The binder, a nanobody of 120 residues, was modelled over a patch of helices and flanking loops on a DUF2795 domain-containing protein from Paraburkholderia. All structures and binding effects described here were inferred by computation, and none was measured.

Target sequence: MTASAIPGESIDLQIADLLSEVQFPTNKDALVDAAREAGASNEVLSMLDGMPEQDYVDIASVTRLLGSNYGPGLAG

Starting nanobody: QVQLVESGGALVQPGGSLRLSCAASGRIAGILVTKWYRQAPGKEREWVAYINLIRGYTLYEDSVKGRFTISRDDARNTVYLQMNSLKPEDTAVYYCAALQLTPDGYYKYWGQGTQVTVSS

The two are predicted to dock like this:
Amino acid sequence: MTASAIPGESIDLQIADLLSEVQFPTNKDALVDAAREAGASNEVLSMLDGMPEQDYVDIASVTRLLGSNYGPGLAG
Amino acid sequence: QVQLVESGGALVQPGGSLRLSCAASGRIAGILVTKWYRQAPGKEREWVAYINLIRGYTLYEDSVKGRFTISRDDARNTVYLQMNSLKPEDTAVYYCAALQLTPDGYYKYWGQGTQVTVSS
């Protein structure tokens, strides 16, 4: 059961909270598993499951990828 | 690392008020948000209130809107939950949680909780 869904919180903060204790580097499957254990919504789980299958070196690489195609208002 | 300590929990009668405190200590730079949760016996922990310490906005769970107010005192590194018009269904252990951004990533911390009991 989840305790982490907060209506109105930005998606990047939701993901940061859900994945805050994950050790990096890691992979997509581990991220999905950790998010599920932390109580992520089905929408968040689908977003994580849709990420490229690669190693992720830090949580910022995950939140940047999922926050938007362009990140939090910055062009890469 | 950050330590969070809740205080202010007590036994009160219905209609009463309490103010809970969540004091943060340690390496507190980078705390972005503080949240209050509660857990009644035999129930799952549920979210109650939220404050974004950077932007200053607050969010509340529907059943507490208009009765509970979250606020901050930056000088004391403390977040408060003012609880008014308390009802027996508010009886629970109240926990604060904080999300911190550091150069090494995001970290989440929980306090150990404070008991609020609303009973006549």

Numbering runs sequentially along each chain, not by an antibody scheme. Each round mutated the binder that ranked best so far, called the reference. The starting nanobody could not be placed reliably on the target, so its contacts were unknown.

Round 1 paired Lys35Arg in CDR1 with Tyr57Thr in CDR2, keeping a positive charge and removing a ring. With both installed, the nanobody was predicted to be an inferior binder. It had no dependable pose to explain why.

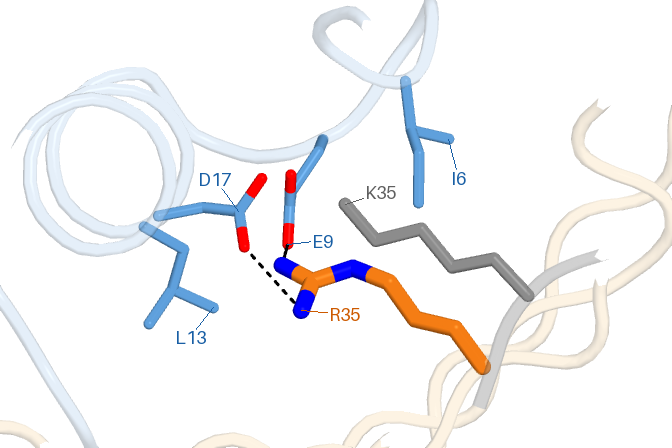
Lys35Arg, with the old side chain gray, the new one orange, and target residues Ile6, Glu9, Leu13 and Asp17 blue. Each close-up shows one of several predicted models, with close polar atoms joined by dashes; only those that persist from model to model count as bonds in the text.

Round 2 tried Lys108Arg in CDR3; binding dropped, per the model. Placement remained uncertain, but since the charge was preserved, side-chain shape may have mattered.

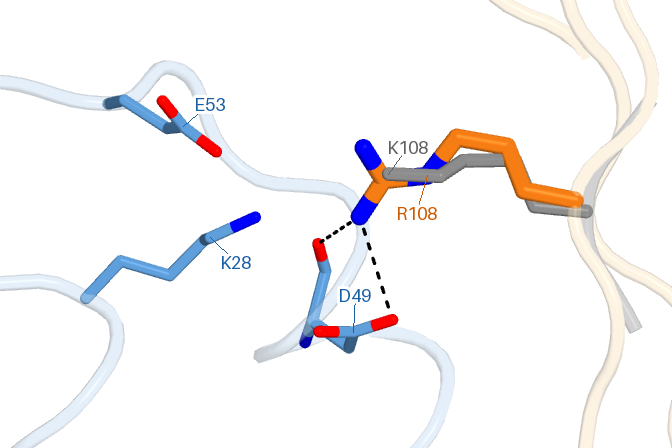
Lys108Arg near target Lys28, Asp49 and Glu53, with the old binder laid onto the new pose.

In round 3, when Tyr50Asn was introduced in CDR2, the modelled complex was weaker. No contacts could be trusted, though a small amide plausibly offered less packing surface than an aromatic ring.

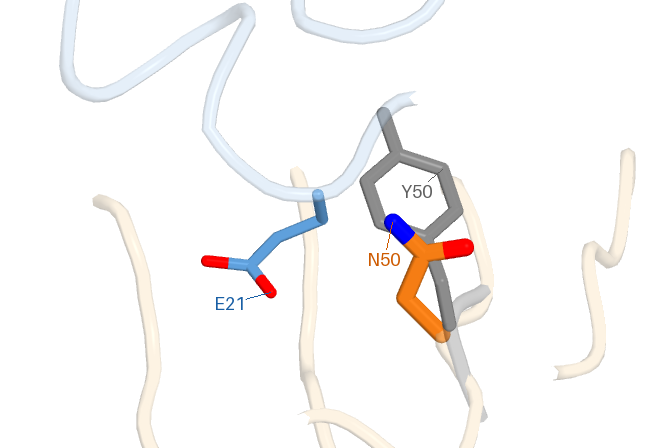
Tyr50Asn near target Glu21, with the old binder laid onto the new pose.

Round 4 added a ring in CDR2 and removed one in CDR3. With Leu59Tyr and Tyr106Ile introduced, predicted affinity fell. The pose was unresolved, and neither mutation could be singled out.

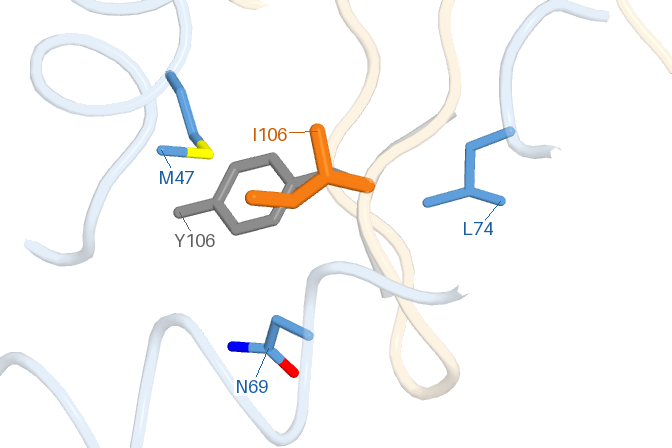
Tyr106Ile near target Met47, Asn69 and Leu74, with the old binder overlaid on the new pose.

Round 5 combined Tyr50Met with Leu99Asn in CDR3. The thing to know about this pair is that it weakened the computed interaction. Lost aromatic or nonpolar surface was a possible cause, with no reliable structure to check it against.

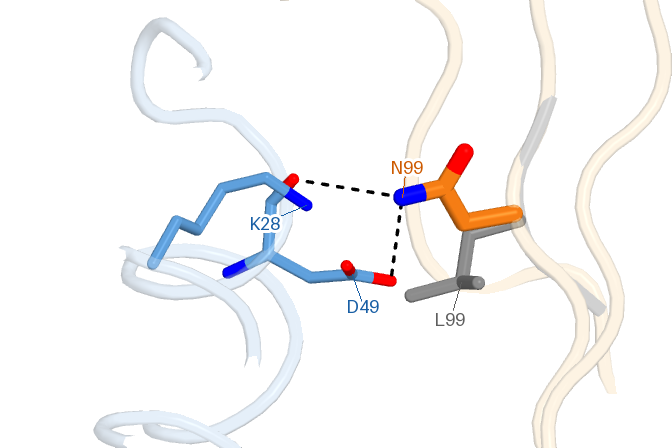
Leu99Asn near target Lys28 and Asp49, with the old binder overlaid on the new pose.

With Tyr50Arg and Tyr106Phe installed in round 6, the nanobody was expected to be a poorer binder. One mutation added a charge and the other removed a hydroxyl, but the uncertain pose left their effects unexplained.

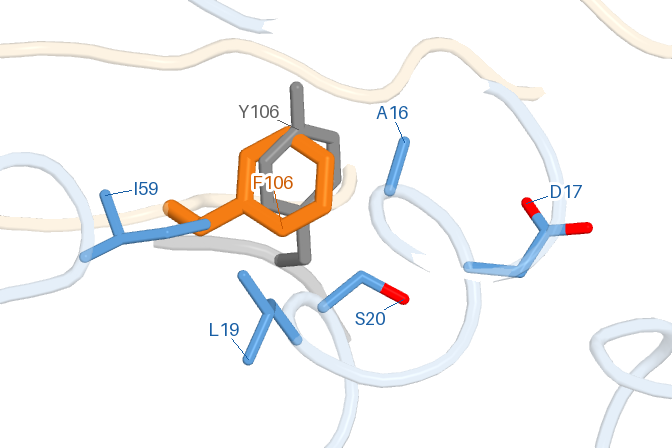
Tyr106Phe with target Ala16, Asp17, Leu19, Ser20 and Ile59.

Round 7 tried Leu59Asp with Tyr106Thr; modelled binding dropped. Both replaced hydrophobic bulk with small polar groups, which may have cost packing, although no binding mode was established.

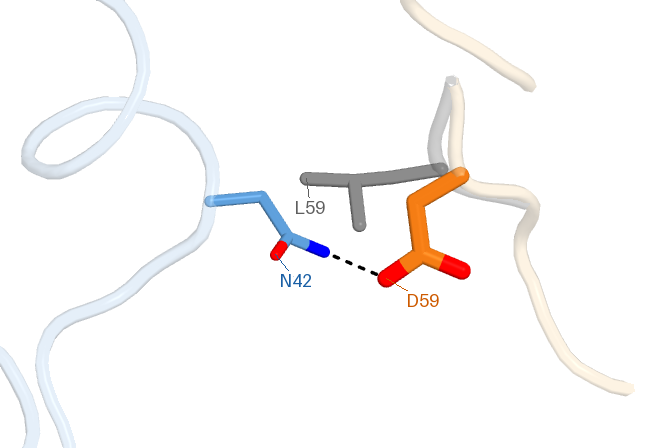
Leu59Asp near target Asn42, with the old binder superposed on the new pose.

When Tyr57Arg and Tyr106Thr were introduced in round 8, the predicted complex was weaker and still poorly defined. Every pair that replaced Tyr106 had lost ground, which hinted at a role for it. The starting nanobody remained the reference.

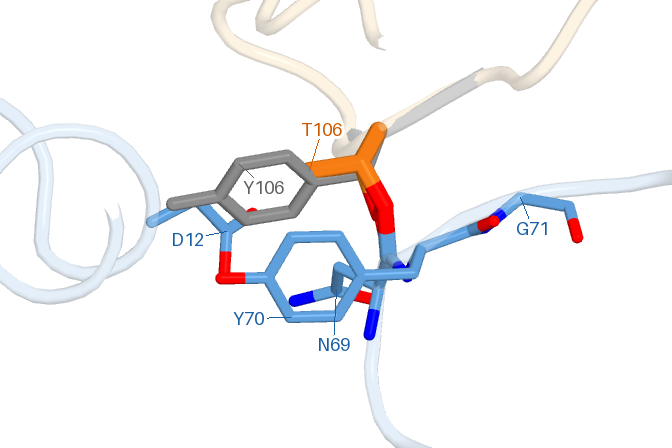
Tyr106Thr near target Asp12, Asn69, Tyr70 and Gly71, with the old binder superposed on the new pose.

Round 9 put acids at two CDR2 positions whose contacts were unknown. With Arg55Asp and Tyr57Glu introduced, predicted affinity rose sharply, and the variant became the reference. A credible pose now emerged, yet Asp55 made no steady contact and Glu57 only grazed target Gly8, too little to explain the gain. The loop's altered charge or bulk may have favored this orientation, but neither mutation was tested alone.

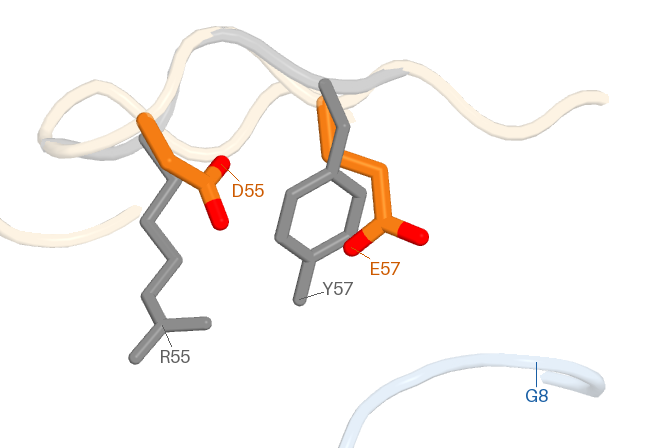
Tyr57Glu and Arg55Asp with target Gly8, the old binder laid onto the new pose.

Round 10 made Thr102Leu and Pro103Ile in CDR3, where both old residues brushed target Pro72. The pair strengthened the predicted interaction and was carried forward. Leu102 still only brushed Pro72, while Ile103 lightly touched Pro72 and Gly73. Such marginal contacts explained little; extra nonpolar surface, or a backbone freed from proline, may have helped.

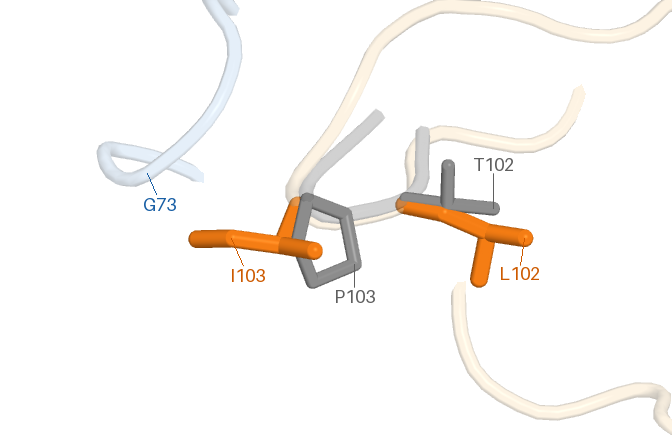
Pro103Ile and Thr102Leu with target Gly73.

Round 11 combined Lys35Arg and Leu101Lys. Lys35 had rested on target Ile6 and formed salt bridges with Glu9 and Asp17, while Leu101 lay against target Tyr70, Gly71 and Pro72. With both mutations installed, the nanobody was predicted to be a far inferior binder. Arg35 kept the same partners, but Lys101 held only Pro72. The binder's Leu32, Leu59 and Tyr106 also lost their packing against target Tyr70, Glu9 and Leu19, respectively. A charge at the nonpolar position 101 seemed the likelier culprit, though it was not isolated.

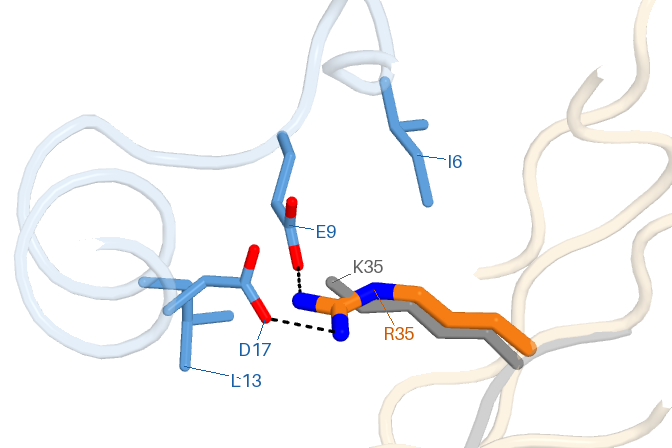
Lys35Arg with target Ile6, Glu9, Leu13 and Asp17.

Round 12 tried Tyr50Arg and Lys108Asn, where Tyr50 had leaned on target Glu9 and Lys108 had formed salt bridges with target Asp17 and Glu21. Binding dropped steeply, per the model, and the pose became unreliable. A short, neutral asparagine could not replace those ion pairs, and the loss of Tyr50, already costly in round 3, probably contributed too.

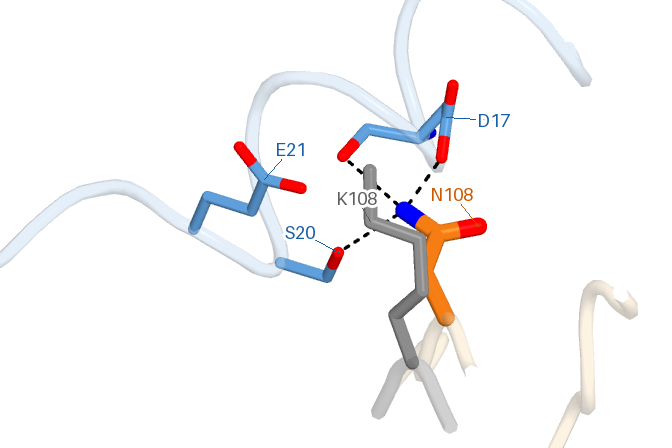
Lys108Asn with target Asp17, Ser20 and Glu21.

Round 13 tested Tyr106Asn alone. The tyrosine had nestled among target Ala16, Leu19, Ser20, Ile59, Thr63 and Tyr70, hydrogen bonding to the backbone of Tyr70. When asparagine was introduced, the modelled complex was much weaker. Asn106 bonded to the backbone of Ala16 and packed against only Ser20 and Ile59. The binder's Leu32 and Leu101 also came off target Tyr70, and Leu101 off Gly71. The large ring apparently filled a pocket between the helices while its hydroxyl held the adjacent loop.

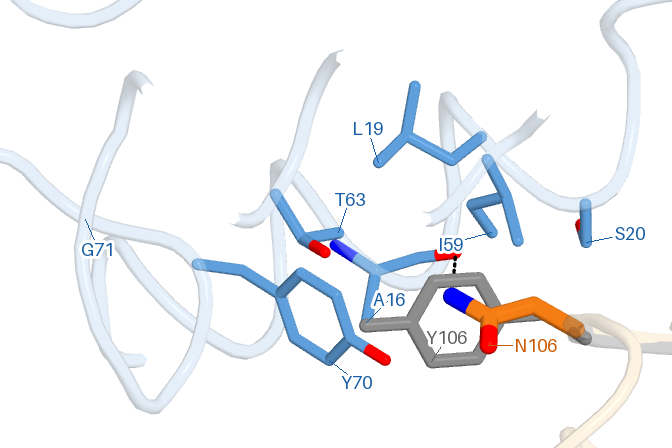
Tyr106Asn with target Ala16, Leu19, Ser20, Ile59, Thr63, Tyr70 and Gly71.

Round 14 changed the binder's Tyr107, which had only skimmed target Ser20. With Tyr107Glu introduced, computed affinity rose, and this variant became the reference. Glu107 had no lasting target contact, so the contacts did not account for the gain. An exposed position may simply have suited a well-solvated side chain.

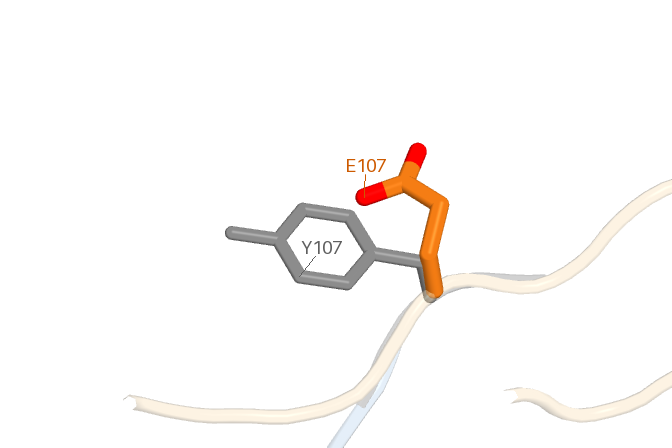
Tyr107Glu, with no target residue close enough to be drawn.

Round 15 made Leu101Ala, trimming the side chain that covered target Tyr70, Gly71 and Pro72. The thing to know about this mutation is that it greatly weakened the predicted interaction. Ala101 made no steady contact. The hydrogen bonds from binder Tyr50 to target Glu9 and from binder Asn52 to target Tyr70 vanished, as did the packing of Tyr106 against target Leu19. Leucine's bulk probably braced the target loop and helped seat the wider interface.

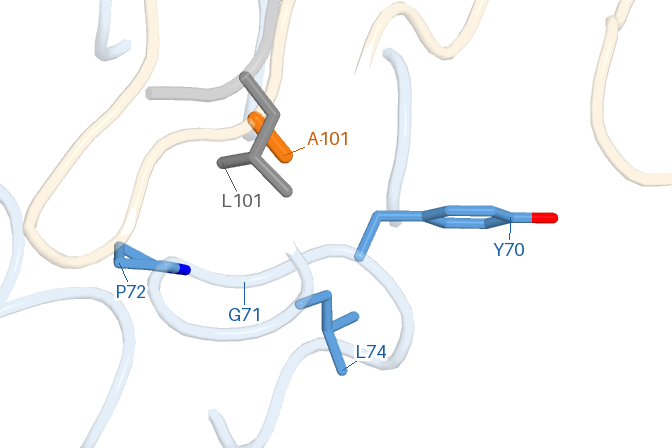
Leu101Ala with target Tyr70, Gly71, Pro72 and Leu74.

Round 16 shortened Leu32 in CDR1, which had bridged target Leu13 and Tyr70. With Leu32Ala installed, the nanobody was modelled as an inferior binder. Ala32 held neither partner, and Leu101 slipped off target Pro72. Elsewhere, Leu59 gained packing with target Ile6, Tyr106 with target Gly71, and Leu102 formed a backbone hydrogen bond with target Gly73. These gains apparently did not make up for the missing hydrophobic bridge.

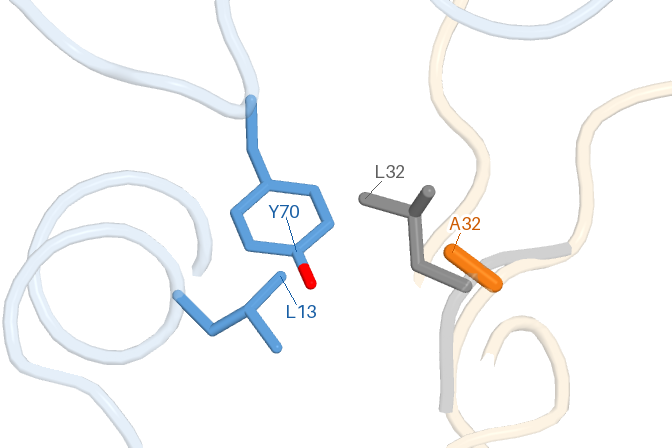
Leu32Ala with target Leu13 and Tyr70.

Round 17 tried Val33Arg and Leu59Val, where Val33 had sat against target Leu13 and Leu59 against target Gly8 and Glu9. Predicted binding dropped heavily, and no trustworthy pose remained. A long, charged arginine probably fitted badly against Leu13, though the shorter side chain at position 59 may have shared the blame.

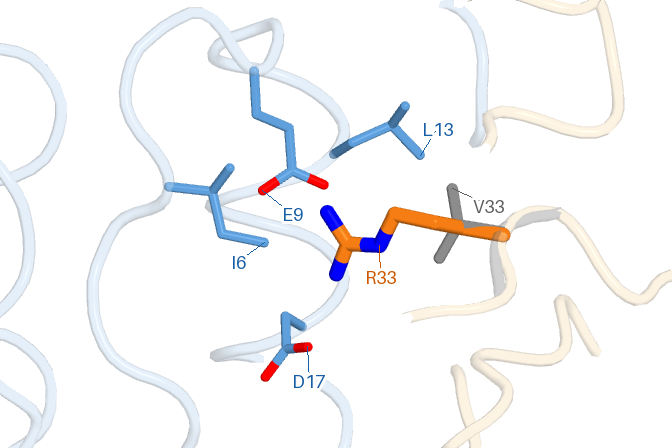
Val33Arg with target Ile6, Glu9, Leu13 and Asp17, the variant laid onto the earlier design's pose.

Round 18 combined Val33Ala and Leu101Lys, at positions that had touched target Leu13 and the Tyr70 to Pro72 stretch, respectively. When they were introduced, the computed complex was far weaker. Ala33 lost steady contact, and Lys101 merely grazed target Pro72, Gly73, Ala75 and Gly76. Leu32 left target Tyr70, and the hydrogen bonds from Tyr50 and Asn52 disappeared. Lys35 gained a salt bridge to target Glu9, while Tyr50 and Leu59 picked up target Leu13 and Ile6. Lost nonpolar packing likely outweighed those additions, although the two mutations could not be separated.

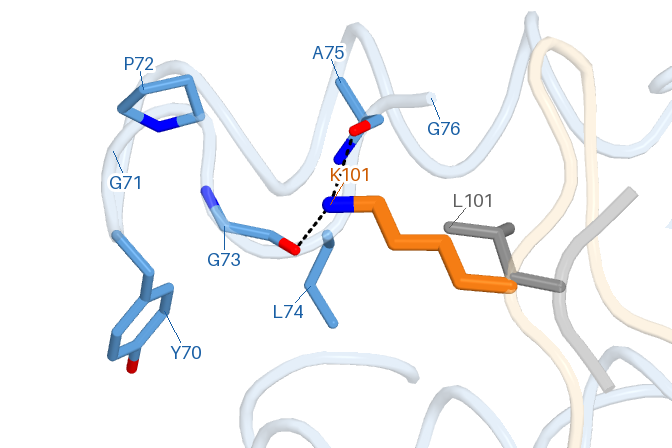
Leu101Lys with target Tyr70, Gly71, Pro72, Gly73, Leu74, Ala75 and Gly76.

The best design overall was the reference from round 14, carrying Arg55Asp, Tyr57Glu, Thr102Leu, Pro103Ile and Tyr107Glu. It was predicted to bind far better than the start, and its interface was modelled with moderate confidence.

Final nanobody: QVQLVESGGALVQPGGSLRLSCAASGRIAGILVTKWYRQAPGKEREWVAYINLIDGETLYEDSVKGRFTISRDDARNTVYLQMNSLKPEDTAVYYCAALQLLIDGYEKYWGQGTQVTVSS

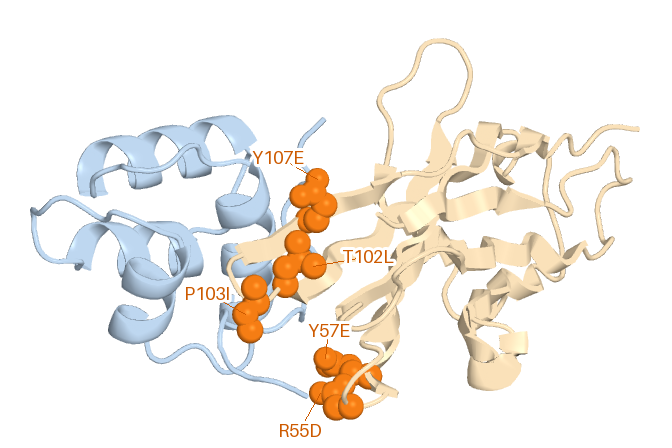
The final complex, with the target pale blue, the binder pale orange, and the side chains that differ from the start as orange spheres.

Taken together, the predictions favored a nonpolar core edged by positive charges. On the binder, that meant tyrosine at 106 to fill the pocket between the target's helices, leucine at 101 against target Tyr70 to Pro72, and Leu32 and Val33 over target Leu13. Tyr50 packed against target Ile6 and hydrogen bonded to Glu9, while Lys35 paired with target Asp17 and Lys108 with both Asp17 and Glu21. Leu59 and Leu99 added packing but were never changed alone, and the contacts of Asn52, Ile54 and framework Tyr37, Arg45 and Trp47 went untested.

The predicted gains all came at the periphery, from acids at binder positions 55 and 57 together, aliphatic residues at 102 and 103 together, and glutamate at 107. The models disfavored shrinking Leu32, Tyr50, Leu101 or Tyr106, exchanging Lys108 even for arginine, and every combination that put a positive charge at 33, 50 or 101.